# Side-chain choices for a minibinder against an NlpC/P60 domain

The surface this binder covers is largely polar. A run of serine-rich strands and loops surrounds a cysteine and a histidine, with tyrosines, methionines and basic side chains around the edges. It belongs to an NlpC/P60 domain-containing protein from an unclassified Candidatus Epulonipiscium.

Target sequence: MDRLKGFKTCMLAAFIITGVPTFATEVGINTAIITQMSQTRNIETNEVIVLEQNEEVEVLSKVDDKYKVLIDDEIIAYVKQDNLEIKVEEKSTVASLSGSLANNIVSYAKQFIGTPYSYGGTTLGRGVDCSGFTSQVFKGMGISIPRTSKDQYRYGTTVSRDNLQPGDLVFYGYSGSVSHVALYIGNSQIIHASSSRGVEITSLSMNSSMPIIGYKRVV

Starting binder, 66 residues: QLTEEQYETIKAILKALIKIKKAQRAANKALGISDESPEMKLTDFQIDMAGWMLMFLDNAYEDQNQ

This is the structural model for those sequences.
């Protein structure tokens, strides 16, 4: 039973990652349970972190025999795969093609938290600018969108604030020109490549006076 | 309307400002100044503002030249 559910989860994830979406029983695989007390380090500060058994963490990516995890929406660390179990929630979800893909785009984007900002950059994990981040996240999910923030602003379907959904693009600037673009992840939060902090999660307003000038849906 | 020389000059100034402020940020961090301190937040805001201005400049110049 559990091995069959795990198989369905792997097949769904593989289809979504390759950009071949299907209707499916969707199962989330971006959280994990620590199976035994584990010592790791905050990769930014090198501070030692002890993770207790049954503690829940968000999985960002897999690197060799370790998972890159996000703890309390703040701390990034590596945990050996033997010390955690991917949480597979048993539920039957009939998701629209765009809805399922949007959720996987958001999960994929979170894997690159901590990527430095680089003007003109398009290399997830090494250096991206704001529209380089969004374009490469979508490209990694098999979806081509324009490279520049200006062209992204003219792409896709205009979305009102009331209909804003995870996976939508948020544009900032002033009348006639774009200054920044971000990916909406729900709960009034965005993920974006900030010039100062690199790829990070922050509030939809970015705690700034720069206006939102529009929203676009690609998927 | 910006000439190419004006565009490249402003672009170079913004890039230099970002580089200087990122170096200031790194020096502050080496001195143990917290990322949540007013000094670091101001430096981060200055870097972000310059980055937003640079993006705006690129888009505006491209639009002017069609």
């Amino acid at each position: 039973m559990d091995r069959l559910k795990g198989f369905k989860t792997c097949m769904l994830a593989a289809f979504i990652i390759t950009g071949v979406p299907t209707f499916a029983t969707e199962v989330g695989i971006n959280t994990a349970i620590i199976t035994q007390m584990s010592q790791t380090r905050n990769i930014e500060t090198n501070e030692v972190i002890v993770l207790e058994q049954n503690e829940e963490v968000e999985v960002l990516s897999k690197v060799d025999d370790k998972y890159k995890v996000l703890i309390d929406d703040e701390i990034i660390a590596y945990v050996k795969q033997d010390n955690l179990e991917i949480k597979v929630e048993e539920k039957s979800t009939v998701a629209s093609l765009s809805g399922s893909l949007a959720n996987n785009i958001v999960s994929y984007a979170k894997q690159f938290i901590g990527t430095p900002y680089s003007y003109g950059g398009t290399t997830l994990g090494r250096g991206v600018d704001c529209s380089g981040f969004t374009s490469q996240v979508f490209k990694g999910m098999g979806i081509s969108i324009p490279r520049t923030s200006k062209d992204q602003y003219r792409y896709g379907t205009t979305v009102s604030r009331d209909n804003l959904q995870p996976g939508d693009l948020v544009f900032y600037g002033y009348s006639g020109s774009v200054s920044h673009v971000a990916l909406y992840i729900g709960n009034s939060q965005i993920i974006h490549a900030s010039s100062s902090r690199g790829v990070e999660i922050t509030s939809l307003s970015m705690n700034s006076s720069m206006p939102i000038i529009g929203y676009k849906r690609v998927v | 309307q910006l000439t190419e020389e004006q565009y490249e000059t402003i672009k170079a100034i913004l890039k230099a400002l970002i580089k200087i402020k990122k170096a200031q940020r790194a020096a502050n961090k080496a001195l143990g100044i917290s990322d949540e301190s007013p000094e670091m937040k101001l430096t981060d805001f200055q870097i972000d503002m310059a980055g937003w201005m640079l993006m705006f400049l690129d888009n505006a110049y491209e639009d002017q030249n069609q």

The binder's second helix supplies most of the contacts, running from the target's Arg197 past Cys130 to Lys150. Its first helix lies against the target's Tyr119. Each design below makes one substitution in the current lead, meaning the best binder so far, which at first is the starting sequence. All structures are computed, and each change in binding is a prediction model's assessment of the interface, not a measurement.

## Helix 2 and the tyrosine edge

The predicted effect of changing methionine 55 to phenylalanine is negative. The binder's Met55 rests against the target's Cys130 and Ser179, whereas the variant cannot be placed on the target with confidence. A rigid ring may fit this central spot less well than a flexible chain.

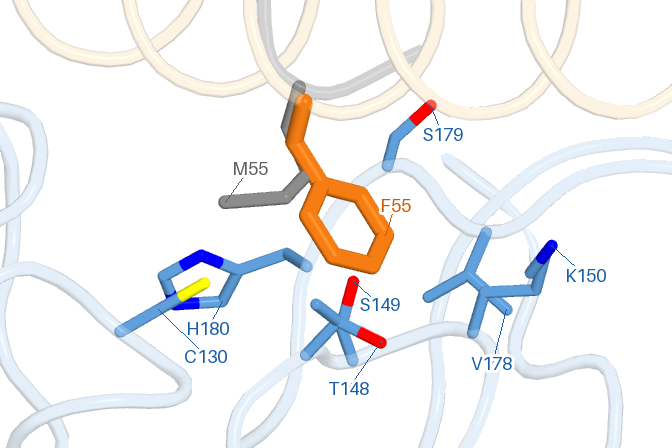
Methionine 55 to phenylalanine, laid onto the earlier pose near Cys130 and Ser179, with the old side chain gray, the new one orange and target residues blue. Dashes in these pictures mark polar contacts in a single prediction; only those that persist from model to model count as bonds in the text.

With tryptophan 52 to phenylalanine, the binder is expected to associate less readily than the current lead. The tryptophan spans the target's His180, Met206, Ser208 and Met210, a comparatively greasy patch. The variant has no reliable pose to inspect, but the smaller ring probably covers too little of that patch.

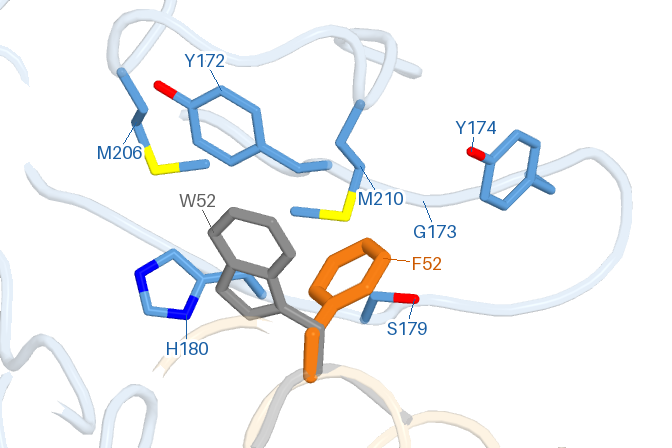
Tryptophan 52 to phenylalanine, overlaid on the earlier pose beside the target's His180, Met206 and Met210.

The glutamate 62 to arginine variant is predicted to bind less tightly. Glu62 of the binder forms a salt bridge with the target's Lys150, and the position of the complex becomes uncertain after the swap. The likely cause is that an attractive pair of charges turns into a repulsive one.

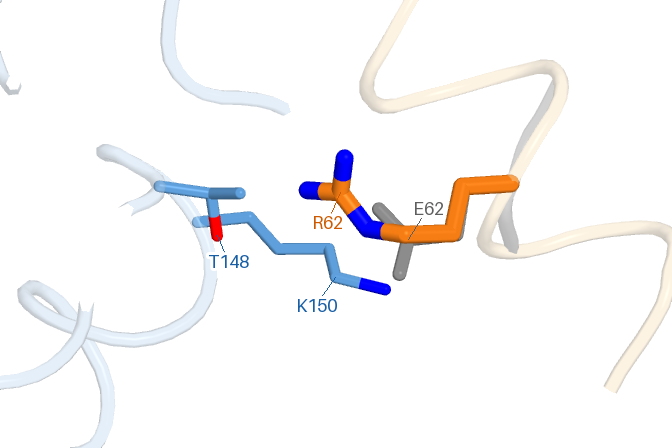
Glutamate 62 to arginine, superimposed on the earlier pose with the target's Thr148 and Lys150.

Applied to helix 1, lysine 15 to glutamate is predicted to be detrimental. The lysine lies along the target's Tyr119, and no trustworthy arrangement emerges for the variant. Lysine's long, positively tipped chain may suit an aromatic ring better than a shorter acid does.

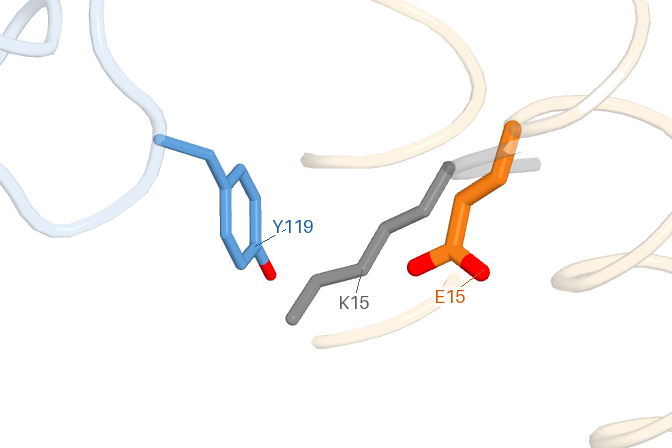
Lysine 15 to glutamate, shown with the target's Tyr119.

## Around the serine loop and the central strand

With the current lead as the baseline, isoleucine 47 to alanine raises predicted affinity by a large margin. Both side chains touch the target's Ser195 and Ser196, so the differences appear elsewhere. The binder's Ile18 now reaches the target's Tyr117, and its Asp35 gains a salt bridge to Arg197, while its Lys22 and Asp48 give up hydrogen bonds to the Ser195 backbone and Ser194, respectively. Trimming a branched side chain plausibly lets the binder settle better against this polar loop. Ala47 is carried forward.

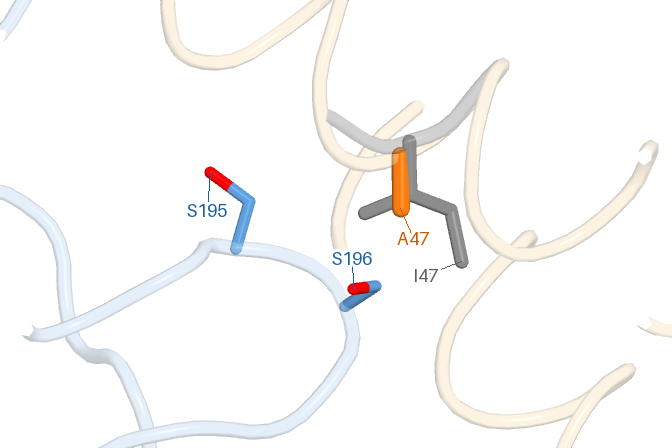
Isoleucine 47 to alanine, next to the target's Ser195 and Ser196.

In terms of predicted binding, aspartate 35 to arginine is a step backward. In the binder's loop, the aspartate pairs with the target's Arg197, although it also sits near the target's Glu44. Arginine finds a new salt bridge to the target's Glu200 but puts its positive charge against Arg197, apparently a poor trade.

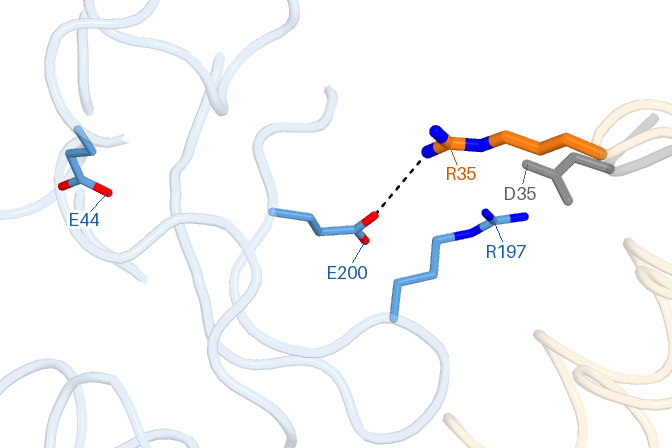
Aspartate 35 to arginine, among the target's Glu44, Arg197 and Glu200.

Changing leucine 54 to methionine has a negative effect on modelled binding. Either residue leans on the target's Tyr119, and the contact between the binder's Ile18 and the target's Tyr117 disappears. Leucine may be the firmer support for the ring, but the contacts give no clear explanation.

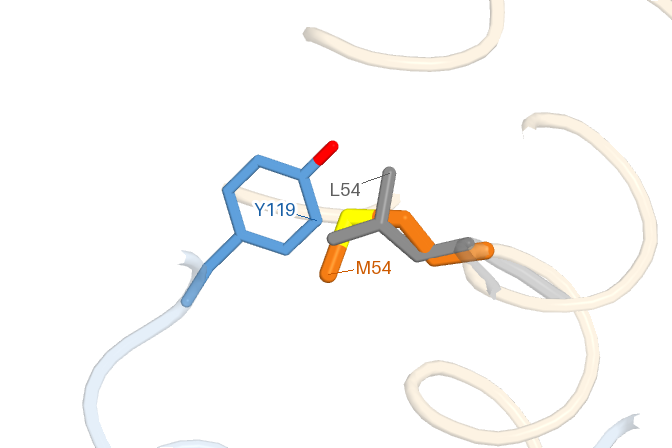
Leucine 54 to methionine, beside the target's Tyr119.

The glycine variant at position 56, phenylalanine 56 to glycine, is expected to associate more readily than the current lead. The phenylalanine presses against the target's Ser177, while glycine only grazes the strand from Ser177 to Ser179. Glycine usually costs a helix some stability, so the gain suggests that the ring is a poor match for this polar strand. The Ile18 contact with the target's Tyr117 is lost here too, so losing it need not mean a setback. Gly56 joins Ala47 in the lead.

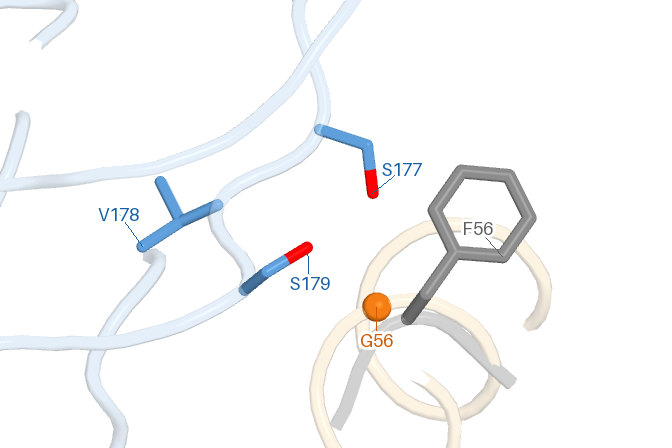
Phenylalanine 56 to glycine, facing the target's Ser177, Val178 and Ser179.

Tried again in this new background, methionine 55 to phenylalanine is predicted to bind far less tightly than the current lead. This time there is a pose to examine. The ring keeps the contacts with the target's Cys130 and Ser179 and adds Asp129, while the binder's Asp58 no longer nestles against the target's Tyr119. The extra contact puts a nonpolar ring beside a charged group, and its bulk may disturb the neighboring fit.

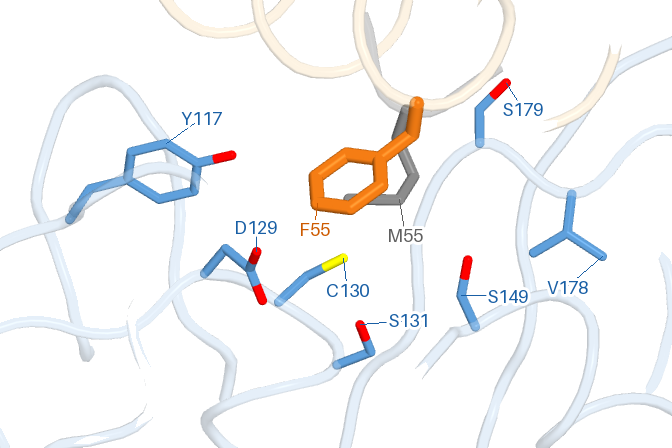
Methionine 55 to phenylalanine, with the target's Asp129, Cys130 and Ser179 around it.

At the same position, methionine 55 to glutamate is predicted to be beneficial. Glutamate still lies against the target's Cys130 and Ser179 and adds a hydrogen bond to Ser149, which seems to outweigh its closeness to the negative Asp129. Elsewhere, the binder's Ile18 regains the target's Tyr117, its Glu62 rests against Lys150, and its Ala47 loses touch with Ser195. The current lead now carries Ala47, Glu55 and Gly56.

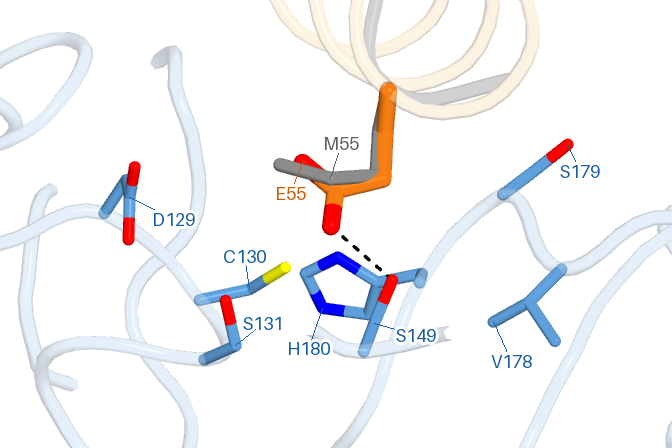
Methionine 55 to glutamate, near the target's Asp129, Cys130, Ser149 and Ser179.

## Along the contact face of helix 2

Measured against that lead in the model, asparagine 59 to phenylalanine sharply lowers predicted affinity. The asparagine hydrogen-bonds to the target's Ser149 and to the backbone of Val178. Phenylalanine touches Thr148, Ser149, Lys150 and Val178 but can make neither bond. The binder's Glu55 picks up hydrogen bonds to the target's Tyr117 and His180, and its Lys11 loses one to Tyr119. Broader contact does not seem to replace the amide's specific pairing.

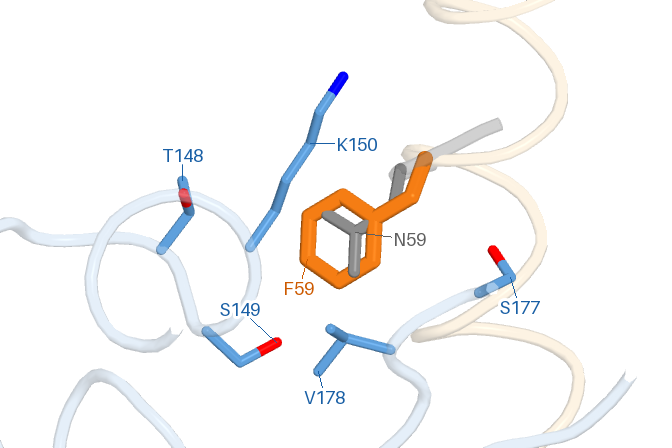
Asparagine 59 to phenylalanine, alongside the target's Thr148, Ser149, Lys150 and Val178.

For computed binding, aspartate 48 to alanine is a large step backward. The aspartate hydrogen-bonds to the backbone of the target's Ser195 and Ser196 and to the Ser196 side chain. Alanine offers none of this, and the variant has no dependable binding position. The carboxylate probably anchors the helix to this loop.

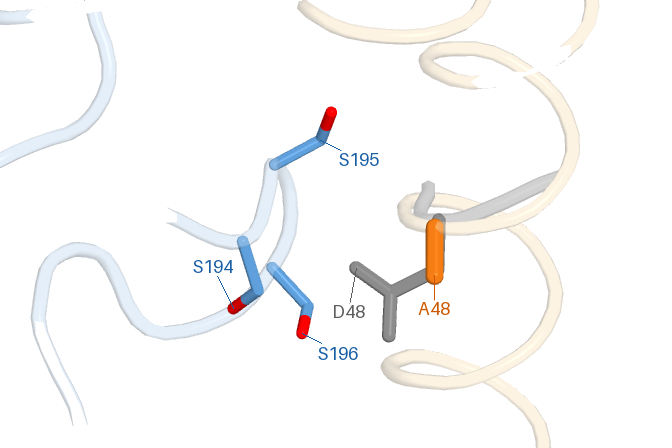
Aspartate 48 to alanine, placed on the earlier pose by the target's Ser194, Ser195 and Ser196.

The effect of aspartate 44 to tyrosine on binding is predicted to be negative. The binder's aspartate touches the target's Ser196 and forms a salt bridge with Arg197. Tyrosine contacts both but loses the charge pairing. Nearby bonds shuffle too: the binder's Arg25 and Ala47 gain hydrogen bonds to the serine loop, and its Lys22 loses one to the target's Tyr117 backbone. The missing salt bridge is the simplest explanation.

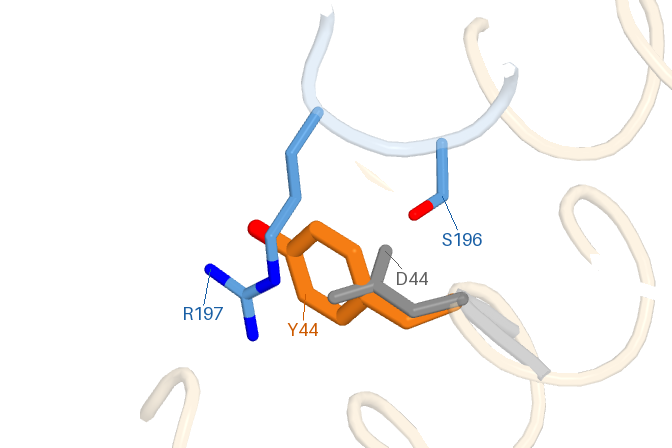
Aspartate 44 to tyrosine, opposite the target's Ser196 and Arg197.

With glycine 51 to lysine, the binder is expected to associate far less readily than the current lead. The glycine just brushes the target's Ser179 and Ser195, and the lysine variant yields no convincing complex. There is probably no room for a long side chain here, so a residue with little contact can still matter.

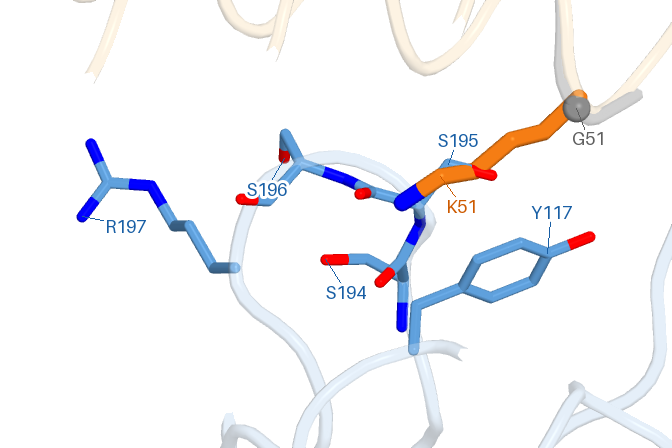
Glycine 51 to lysine, set onto the earlier pose near the target's Tyr117 and Ser194 through Arg197.

## The basic patch and the cysteine site

The aspartate 63 to leucine variant is predicted to bind about as tightly as the current lead. The aspartate forms salt bridges with the target's Lys150 and Arg154, while leucine only rests against Lys150. These bridges near the binder's end may be too exposed to water to contribute much, or the nonpolar contact may compensate. The lead keeps Asp63.

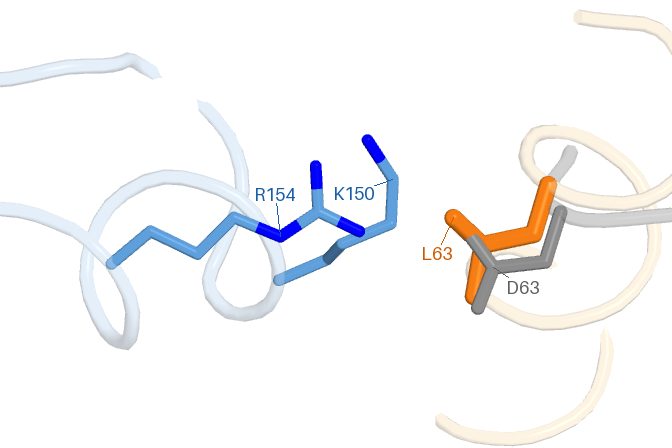
Aspartate 63 to leucine, with the target's Lys150 and Arg154.

Applied to the same lead, asparagine 59 to aspartate is predicted to be strongly detrimental. Aspartate hydrogen-bonds to the backbone of the target's Lys150 but loses the bonds to Ser149 and the Val178 backbone. The binder's Glu55 also lets go of the target's Ser149 and Ser179, gaining a bond to Tyr117. Aspartate matches asparagine in size but, like phenylalanine, has no side-chain hydrogen bond donor, which suggests that the amide itself is what this site needs.

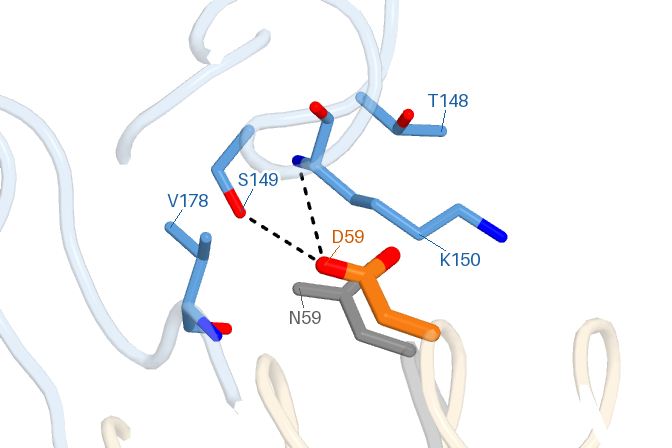
Asparagine 59 to aspartate, beside the target's Ser149, Lys150 and Val178.

Relative to the current lead, glutamate 55 to arginine greatly lowers predicted affinity. On paper it looks attractive, since it turns a like-charge pairing with the target's Asp129 into a salt bridge. However, the contact with Cys130 goes, and both position 55 and the binder's Asn59 lose their hydrogen bonds to the target's Ser149. As with phenylalanine, a larger side chain appears to upset the local fit.

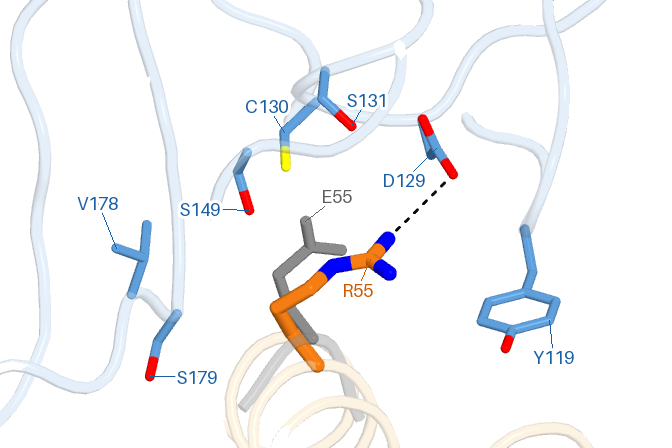
Glutamate 55 to arginine, among the target's Asp129, Cys130, Ser149 and Ser179.

In predicted binding, glutamate 55 to glutamine is a step down. Glutamine keeps the contacts with the target's Cys130 and Ser179 and the hydrogen bond to Ser149, and it removes the like charge near Asp129. Farther away, the binder's Lys11 loses its bond to the target's Tyr119, and its Trp52 loses touch with Ser208. The local contacts do not explain the drop, though a carboxylate may simply be the stronger hydrogen bond acceptor.

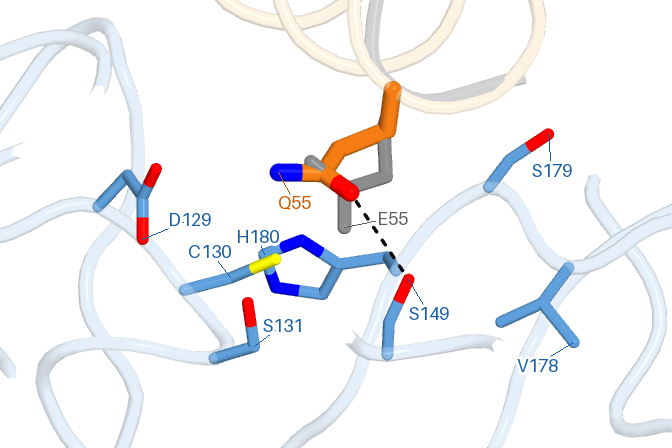
Glutamate 55 to glutamine, near the target's Cys130, Ser149 and Ser179.

## What this surface asks of a binder

The best design overall combines isoleucine 47 to alanine, phenylalanine 56 to glycine and methionine 55 to glutamate. It is predicted to bind far better than the starting sequence, and its modelled interface is a confident one.

Final sequence: QLTEEQYETIKAILKALIKIKKAQRAANKALGISDESPEMKLTDFQADMAGWMLEGLDNAYEDQNQ

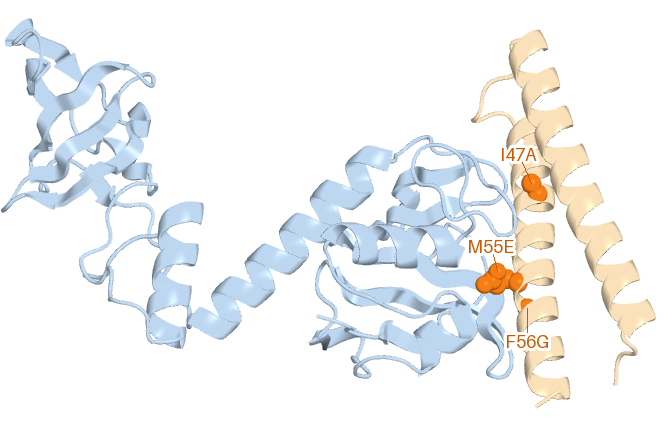
The whole final complex, with the target pale blue, the binder pale orange and the side chains that differ from the start as orange spheres.

The predictions favor a second helix that stays low against the target and makes specific polar contacts. The binder's Asp48 holds the target's Ser195 and Ser196, its Asn59 links Ser149 to the Val178 backbone, and its Glu55 reaches Ser149 while lying against Cys130. Between these anchors, small residues are preferred: alanine at binder position 47 and glycine at 51 and 56. The place for a large ring is position 52, where tryptophan covers the target's His180 and two methionines.

At the edges, the predictions favor acids at binder positions 35 and 44 facing the target's Arg197, and at 62 facing Lys150, while position 63 tolerates leucine. Against the target's Tyr119, the binder's Lys15 and Leu54 both do better than the replacements tried.

The changes to avoid are bulk at binder positions 47, 51, 55 and 56, positive charge opposite the target's Arg197 or Lys150, and loss of the Asp48 carboxylate or the Asn59 amide. In these models, an added contact or salt bridge is seldom worth disturbing the hydrogen bonds at the center of the interface.